# Mutations in a minibinder designed against a DUF3467 protein

Target, a DUF3467 domain-containing protein from Flavobacteriales (possibly a single domain of it): MSSKKESLSQKKINIEVKEDVASGVYSNLVIVNHSPTEFVCDFVTMMPGFSKAKVVSRIILSPQHAKKLMNVLAQNVGSFEKQNGAIKMVDVPKIPMDFGGPKAQA

Starting minibinder, 82 residues: NWHTSVALFPENVEQLKELVRAFGEIVASLIEKDELTDYLVRVIKLILDEMQRIVDNNGWGEDGEELRRDIAEIRRALAAAQ

A model of the two together, with the target as the first chain:
């Protein structure tokens, strides 16, 4: 998330990231709900040994904003794959894998 | 009319095993406390489907079979509570 208003006047707008936001939040589950008027994205953390899952961030988007976010993310993933090769979506190794997993030559 | 979808991000089979067990405890707690709403049931089923899909796509031999049994146990507990 960019801090506030970096898209506004460049001369007077400072982007601020609060201390509790700057380190980010771990999430291993996303729940997306939508109606005709809004998309609600709940980022959830489920931890071994805890009996509760917690919504650590809720992001509410209009349908238009959700679509723009999808397109921006797709562009960024495309750039990542151009530089690093295709992201594997299946065949997660049984042995703990490093980030990116084994790269297969096409 | 709300539409719900989920995505789960296990890093490996061992983490998925831990998440399935933790999820089972969460579901059991909700049943015990009589806190299952229609929405929670829908989300629980979607999460179980996502776990199943990950196992099915990866196989994982005996670990995969253990995961399938654990997921099935949670489904049975949920079904019995409805």
């Amino acid at each position: 998330m960019s801090s506030k208003k970096e898209s506004l006047s460049q001369k007077k707008i400072n982007i601020e990231v609060k201390e509790d936001v700057a380190s980010g939040v771990y999430s291993n589950l996303v729940i997306v709900n939508h109606s005709p008027t809004e998309f609600v994205c709940d980022f959830v953390t489920m931890m071994p040994g805890f009996s509760k899952a917690k919504v650590v961030s809720r992001i509410i988007l209009s349908p238009q904003h959700a679509k723009k976010l999808m397109n921006v993310l797709a562009q960024n993933v495309g750039s990542f794959e151009k530089q690093n090769g295709a992201i594997k979506m299946v065949d997660v190794p049984k042995i703990p894998m490093d980030f990116g997993g084994p790269k297969a030559q096409a | 009319n709300w539409h719900t979808s989920v995505a789960l991000f296990p890093e490996n089979v061992e983490q998925l095993k831990e998440l399935v067990r933790a999820f089972g405890e969460i579901v059991a707690s909700l049943i015990e406390k009589d806190e299952l709403t229609d929405y929670l049931v829908r989300v629980i089923k979607l999460i179980l489907d996502e776990m199943q899909r990950i196992v099915d796509n990866n196989g994982w031999g005996e670990d995969g079979e253990e995961l399938r049994r654990d997921i099935a146990e949670i489904r049975r507990a949920l079904a019995a509570a409805q």

The site comprised a target strand from Asn28 to Ser35, neighbouring strand residues, and two target loops, Met46 to Ala53 and Val90 to Lys94. The binder's first strand paired with the target strand through backbone hydrogen bonds. Its first helix lay along the target's Met46 loop, and its second reached both the target strand and target Val90.

All structures and binding effects described here were computed, and none was measured in the laboratory. Each mutant was made from, and compared with, the best design up to that point, called the template.

## Glutamate 18 to aspartate and asparagine 57 to arginine

Changing glutamate 18 to aspartate and asparagine 57 to arginine was predicted to be a wash. In the first helix, the shorter Asp18 kept its contact with target Pro48. In the second, Asn57 had rested against target Val90, whereas Arg57 only grazed target Met89 and Val90. Neither mutation was kept.

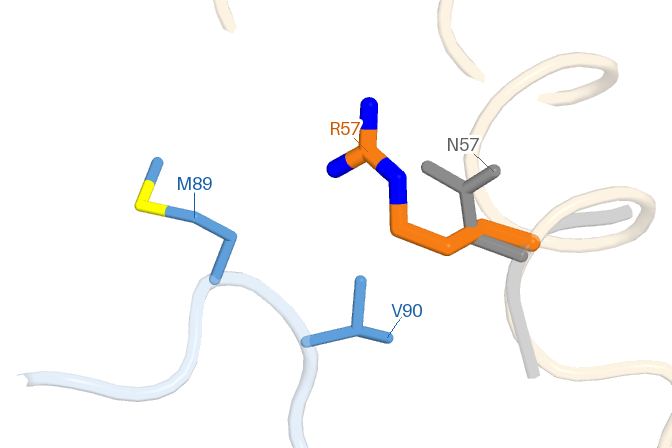
Asparagine 57 to arginine near target Met89 and Val90, with the old side chain in gray, the new one in orange and target residues in blue. The close-ups each come from a single predicted structure, whose polar contacts are dashed; the text follows the consensus of the predictions, so the two can differ.

## Valine 43 to tryptophan

The modelled interface after mutating valine 43 to tryptophan was much less stable. Val43, in the second helix, had lightly touched target Ile31, and the mutant could not be placed reliably on the target. There was probably too little room for an indole ring. Valine stayed.

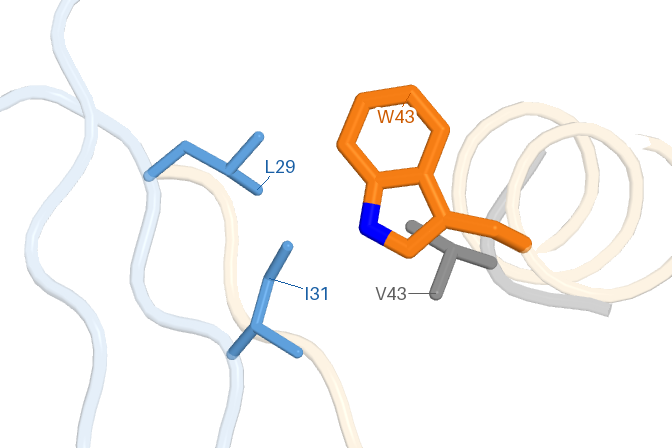
Valine 43 to tryptophan, beside target Leu29 and Ile31.

## Phenylalanine 23 to tyrosine and tyrosine 39 to proline

Phenylalanine 23 to tyrosine with tyrosine 39 to proline gave a far poorer predicted binder than the template. Phe23 had lain against target Met46, and Tyr39 had touched and hydrogen-bonded to target Asn33. No dependable complex emerged. Proline would remove that bond and could distort the second helix, while Tyr23 would bring a hydroxyl into a nonpolar contact. Either could have been responsible.

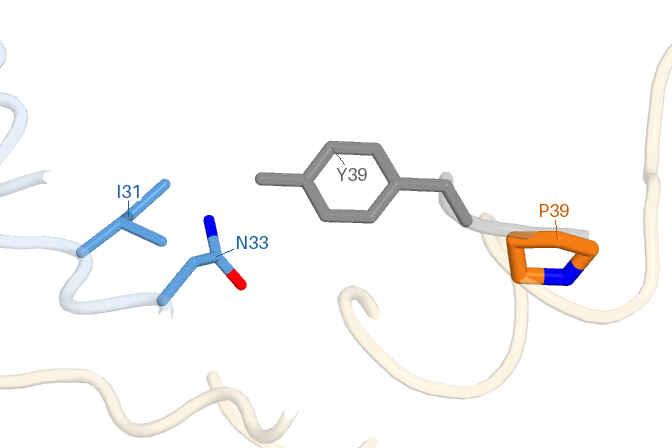
Tyrosine 39 to proline, with target Ile31 and Asn33.

## Isoleucine 26 to valine

Isoleucine 26 to valine made little difference to predicted binding. The smaller side chain kept target Ser51, Lys52 and Ala53 but lost target Met46, while binder Ala22 settled against target Met46, Met47 and Pro48. That gain may have offset the loss of the Gln15 hydrogen bond to target Tyr26 and of contacts from Leu19 to target Met46 and Asn57 to target Val90. The template was unchanged.

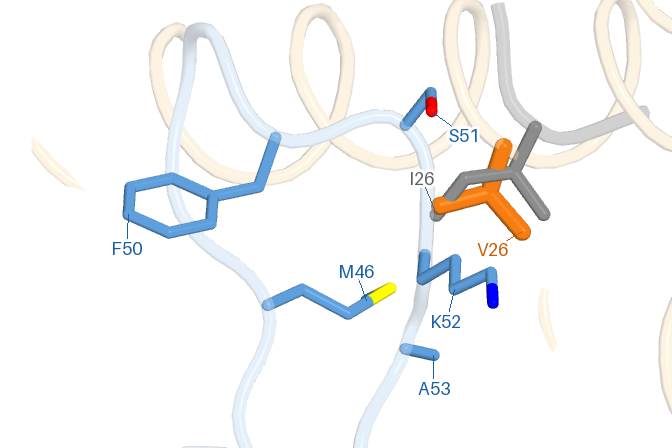
Isoleucine 26 to valine, with target Met46 and Phe50 to Ala53.

## Leucine 8 to valine

After leucine 8 to valine, the computed interface was less stable. Leu8, in the binder's strand, had pressed against target Leu29, which the shorter valine only brushed. The binder shifted, gaining contacts with target Pro48, Gly49 and Asp91 but losing those made by Gln15, Leu19 and Asn57. Leucine's longer reach appeared useful, and it was retained.

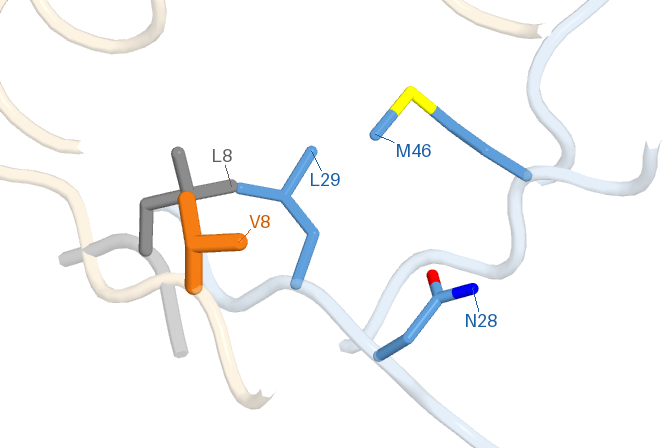
Leucine 8 to valine, near target Asn28, Leu29 and Met46.

## Tryptophan 2 to proline and threonine 4 to alanine

With tryptophan 2 to proline and threonine 4 to alanine, the binder was modelled as on par with the template. Trp2 had covered target Asn33, His34, Ser35, Glu38 and Val40, whereas Pro2 made no lasting contact. Ala4 lacked threonine's hydrogen bond to target Asn33. The binder moved, and Trp60 replaced Asn57 against target Val90. These N-terminal side chains seemed less important than their contacts suggested, though the mutant was not adopted.

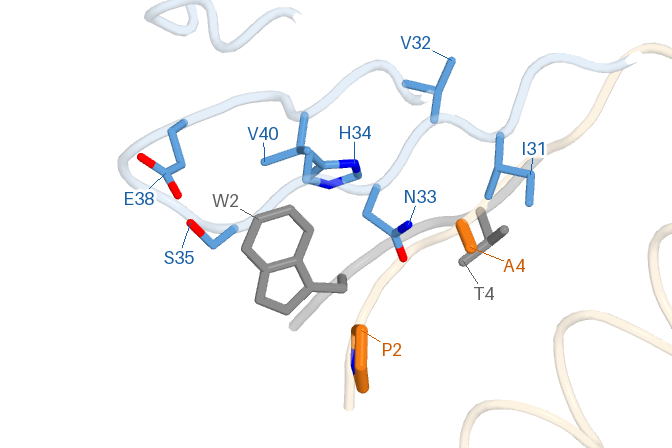
Tryptophan 2 to proline and threonine 4 to alanine, with target Ile31 to Ser35, Glu38 and Val40.

## Threonine 4 to histidine and glutamine 15 to tryptophan

Threonine 4 to histidine with glutamine 15 to tryptophan was a large predicted setback. Thr4 and Gln15 had hydrogen-bonded to target Asn33 and Tyr26, respectively, and the mutant had no trustworthy binding position. Each bond had already been lost in a neutral mutant, so crowding by one or both new rings seemed the likelier cause.

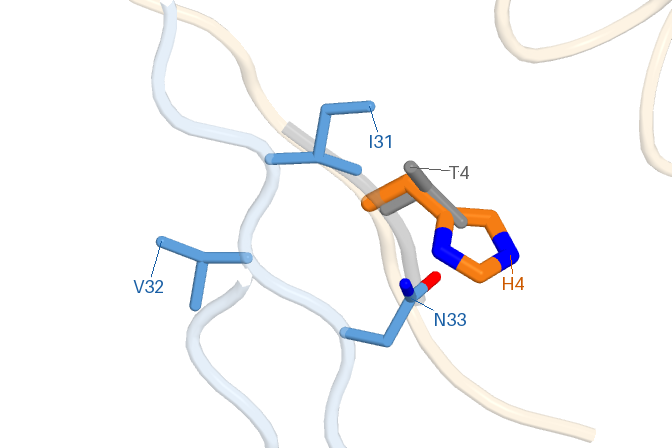
Threonine 4 to histidine, laid onto the template's pose, with target Ile31, Val32 and Asn33.

## Serine 5 to glutamine and alanine 22 to leucine

Serine 5 to glutamine and alanine 22 to leucine left the interface less stable in the model. Gln5 preserved the backbone pairing with target Val32. Leu22 met target Met47 and Pro48, which alanine had only skimmed, but Glu18 lost target Pro48 and Gln15 lost its hydrogen bond. Leucine may have held the helix away from the loop, although its effect was not isolated. Both were discarded.

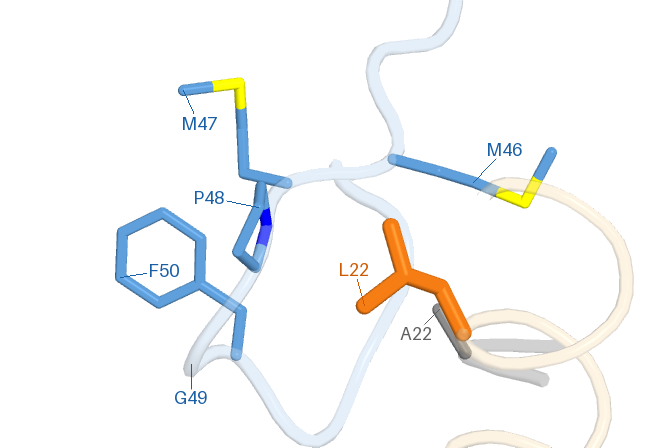
Alanine 22 to leucine, beside target Met46 to Phe50.

## Glutamate 18 to arginine and isoleucine 26 to valine

Glutamate 18 to arginine with isoleucine 26 to valine was expected to bind about as well as the template. Arg18 had only a faint hold on target Pro48, while Val26 kept isoleucine's partners. As the binder shifted, Arg21 reached target Pro48 and Ala22 reached target Met46 and Met47, but the Gln15 and Asn57 contacts disappeared. Gains and losses apparently balanced, and the template stood.

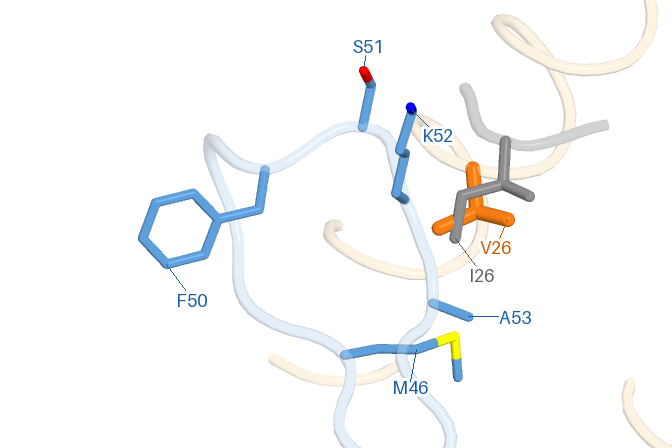
Isoleucine 26 to valine in the double mutant, with target Met46 and Phe50 to Ala53.

## Isoleucine 47 to asparagine and methionine 51 to phenylalanine

Isoleucine 47 to asparagine with methionine 51 to phenylalanine was computed to be a severe setback. In the second helix, Ile47 had sat against target Leu29 and Met51 had grazed target Met46. The mutant yielded no credible complex. A polar amide would suit that leucine poorly, and a rigid ring might not fit where flexible methionine had, but the two effects could not be separated.

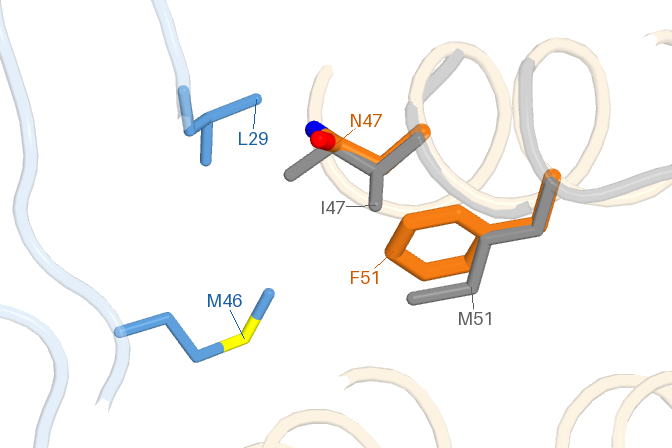
Isoleucine 47 to asparagine and methionine 51 to phenylalanine, laid onto the template's pose, with target Leu29 and Met46.

## Arginine 21 to leucine and phenylalanine 23 to leucine

The predicted interface after arginine 21 to leucine and phenylalanine 23 to leucine was more stable. Arg21 had made no persistent contact, whereas Leu21 rested on the nonpolar ring of target Pro48. Leu23 touched target Met46 more lightly than phenylalanine had. The binder shifted, bringing Ala22 against target Met46, Met47 and Pro48 and releasing the Gln15 and Asn57 contacts. Together, the leucines may have seated the helix better on the loop. This mutant became the template.

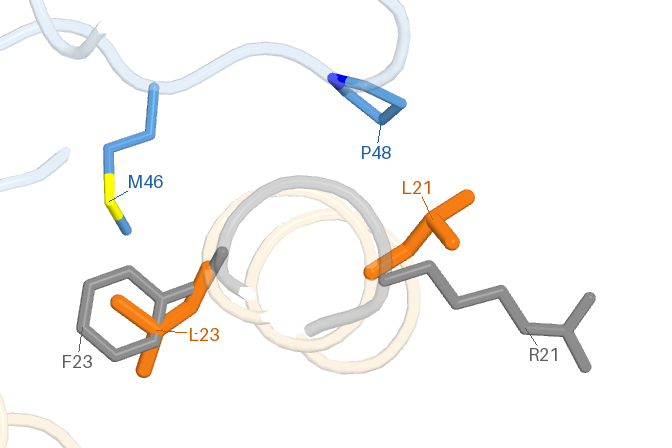
Phenylalanine 23 to leucine and arginine 21 to leucine, with target Met46 and Pro48.

## Serine 5 to leucine and leucine 8 to methionine

Serine 5 to leucine with leucine 8 to methionine produced a much poorer predicted binder than the new template. Ser5 had paired with the backbone of target Val32, and Leu8 had contacted target Leu29. The mutant could not be positioned with any certainty. Both new residues can form backbone bonds, so the contacts left the size of the loss unexplained.

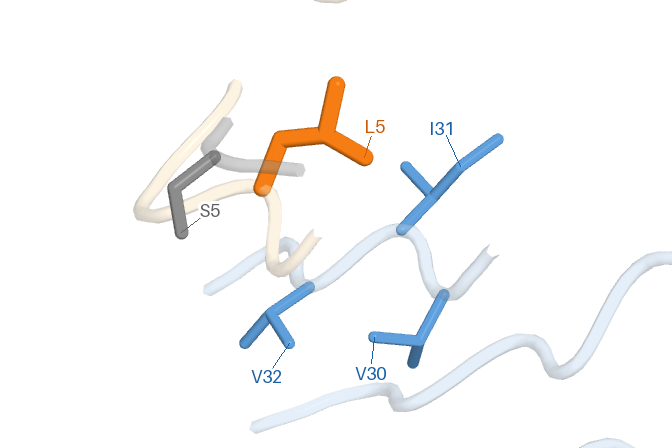
Serine 5 to leucine, laid onto the template's pose, with target Val30, Ile31 and Val32.

## Alanine 7 to asparagine

Alanine 7 to asparagine was a setback in the calculations. The backbone bond to target Val30 survived, and Phe9 even gained contacts with target Ser27 and Leu29, so lost contacts were not the explanation. A polar amide may have been unwelcome beside the target's valine. Alanine remained.

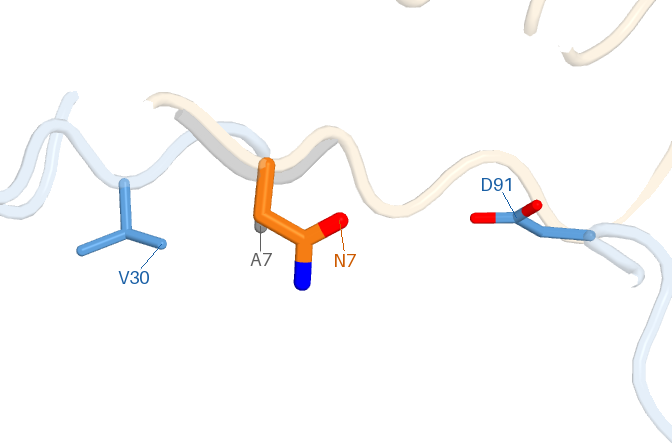
Alanine 7 to asparagine, near target Val30 and Asp91.

## Glutamate 18 to glutamine

With glutamate 18 to glutamine, the modelled interface was about as stable as before. Both side chains lay against target Pro48, suggesting that this contact did not need a negative charge. The mutation was not carried forward.

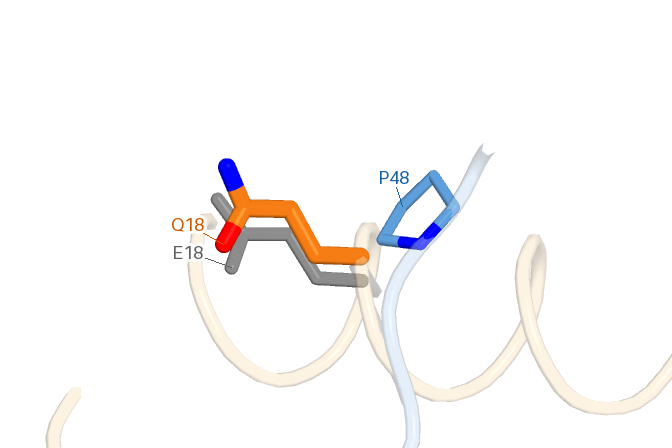
Glutamate 18 to glutamine, beside target Pro48.

## Glutamate 18 to arginine and isoleucine 26 to valine, with Leu21 and Leu23

On this template, glutamate 18 to arginine with isoleucine 26 to valine gave a better predicted binder. Arg18 maintained contact with target Pro48, and Val26 kept target Ser51 and Lys52 while giving up target Met46 and Ala53. Leu23 now engaged target Met46, Glu25 met target Ser51, and Phe9 met target Leu29. The same pair had been neutral earlier, so its benefit apparently depended on one or both leucines. This mutant became the template.

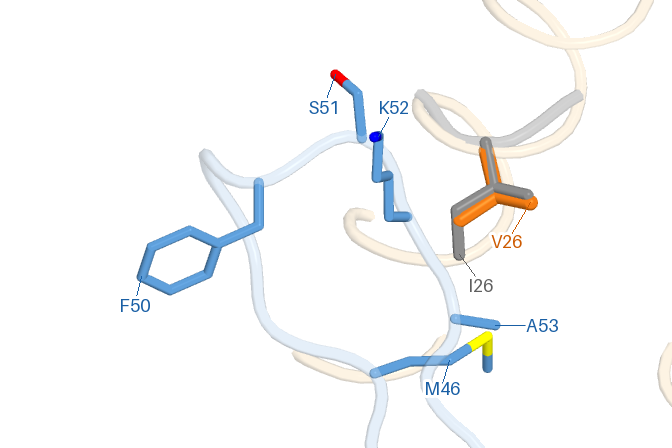
Isoleucine 26 to valine, with target Met46 and Phe50 to Ala53.

## Valine 6 to alanine and arginine 53 to glutamine

Valine 6 to alanine with arginine 53 to glutamine was predicted to be a setback. Val6 had fitted against target Ile31, which alanine scarcely reached. Arg53 had grazed target Asp91, whereas Gln53 lay against target Pro93, and Asn58 lost target Val90. Thinner nonpolar packing along the strand was a plausible cause, though the lost positive charge might also have mattered. Neither was kept.

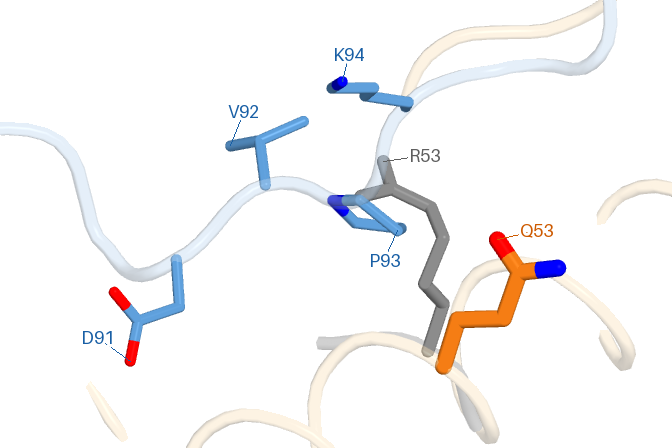
Arginine 53 to glutamine, with target Asp91 to Lys94.

## Valine 6 to proline and glutamate 25 to asparagine

The computed interface after valine 6 to proline and glutamate 25 to asparagine was far less stable. Pro6 made only glancing contact with target Ile31, and proline generally fits strands poorly. Glu25 had touched target Pro48 and Ser51 and bonded to the backbone of target Gly49. The shorter Asn25 kept just a bond to the backbone of target Pro48, and Val26 lost target Ser51. Either mutation could have contributed, and both were dropped.

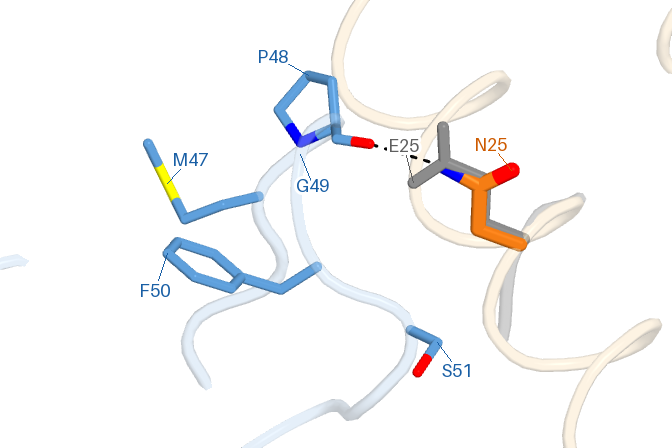
Glutamate 25 to asparagine, beside target Met47 to Ser51.

## Proline 10 to leucine

Proline 10 to leucine yielded a better predicted binder than the template. In the loop after the binder's strand, proline had only brushed target Val90, whereas leucine made firm contact. Phe9 gained target Phe43, and Leu19 exchanged target Asn28 for target Met46. The longer nonpolar side chain, and perhaps a freer backbone, probably improved the fit. The mutation was kept.

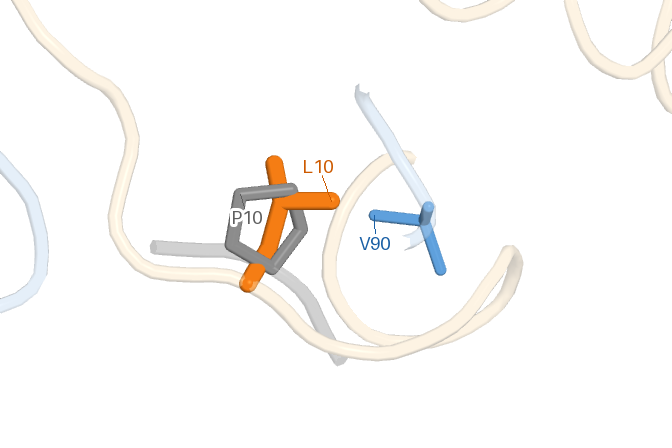
Proline 10 to leucine, beside target Val90.

## The resulting design

The best design carried Leu10, Arg18, Leu21, Leu23 and Val26: NWHTSVALFLENVEQLKRLVLALGEVVASLIEKDELTDYLVRVIKLILDEMQRIVDNNGWGEDGEELRRDIAEIRRALAAAQ

It was predicted to bind far better than the starting design, and its interface was modelled with confidence.

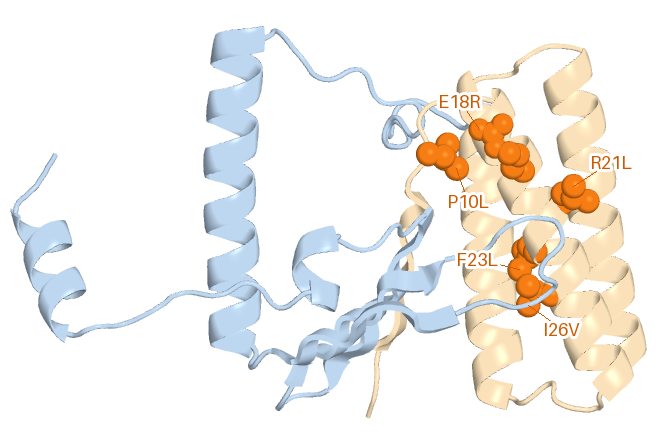
The whole final complex, with the target in pale blue, the binder in pale orange and side chains that differ from the start as orange spheres.

## What the target wants from a binder

The predictions favored an intact strand pairing, with binder His3, Ser5, Ala7 and Phe9 bonded to the backbones of target His34, Val32, Val30 and Asn28. Around it, they favored medium-sized nonpolar side chains: Val6 and Val43 against target Ile31, Ile47 against target Leu29, leucine at position 8, and Leu10 against target Val90. Phe9 supplied an aromatic contact extending to target Phe43.

Along the target's Met46 loop, the preferred combination was Leu19, Leu21 and Leu23 around a small Ala22, with Arg18, Val26 and a Glu25 long enough to reach the backbone of target Gly49. Position 18 tolerated varied polar side chains. In the final model, Tyr39 hydrogen-bonded to target Asn33, and Arg53, Asn57 and Asn58 to the backbone of the target's Val90 loop. Binder Lys33 lay near target Lys52, a possible repulsion that went untested.

The clearest changes to avoid were tryptophan at binder position 43, asparagine at 7 and valine at 8. Paired mutations also cautioned against proline within the strand or second helix, a polar residue at 47, and added bulk at 4, 5, 15, 22 or 51, without establishing which member of each pair lowered predicted binding.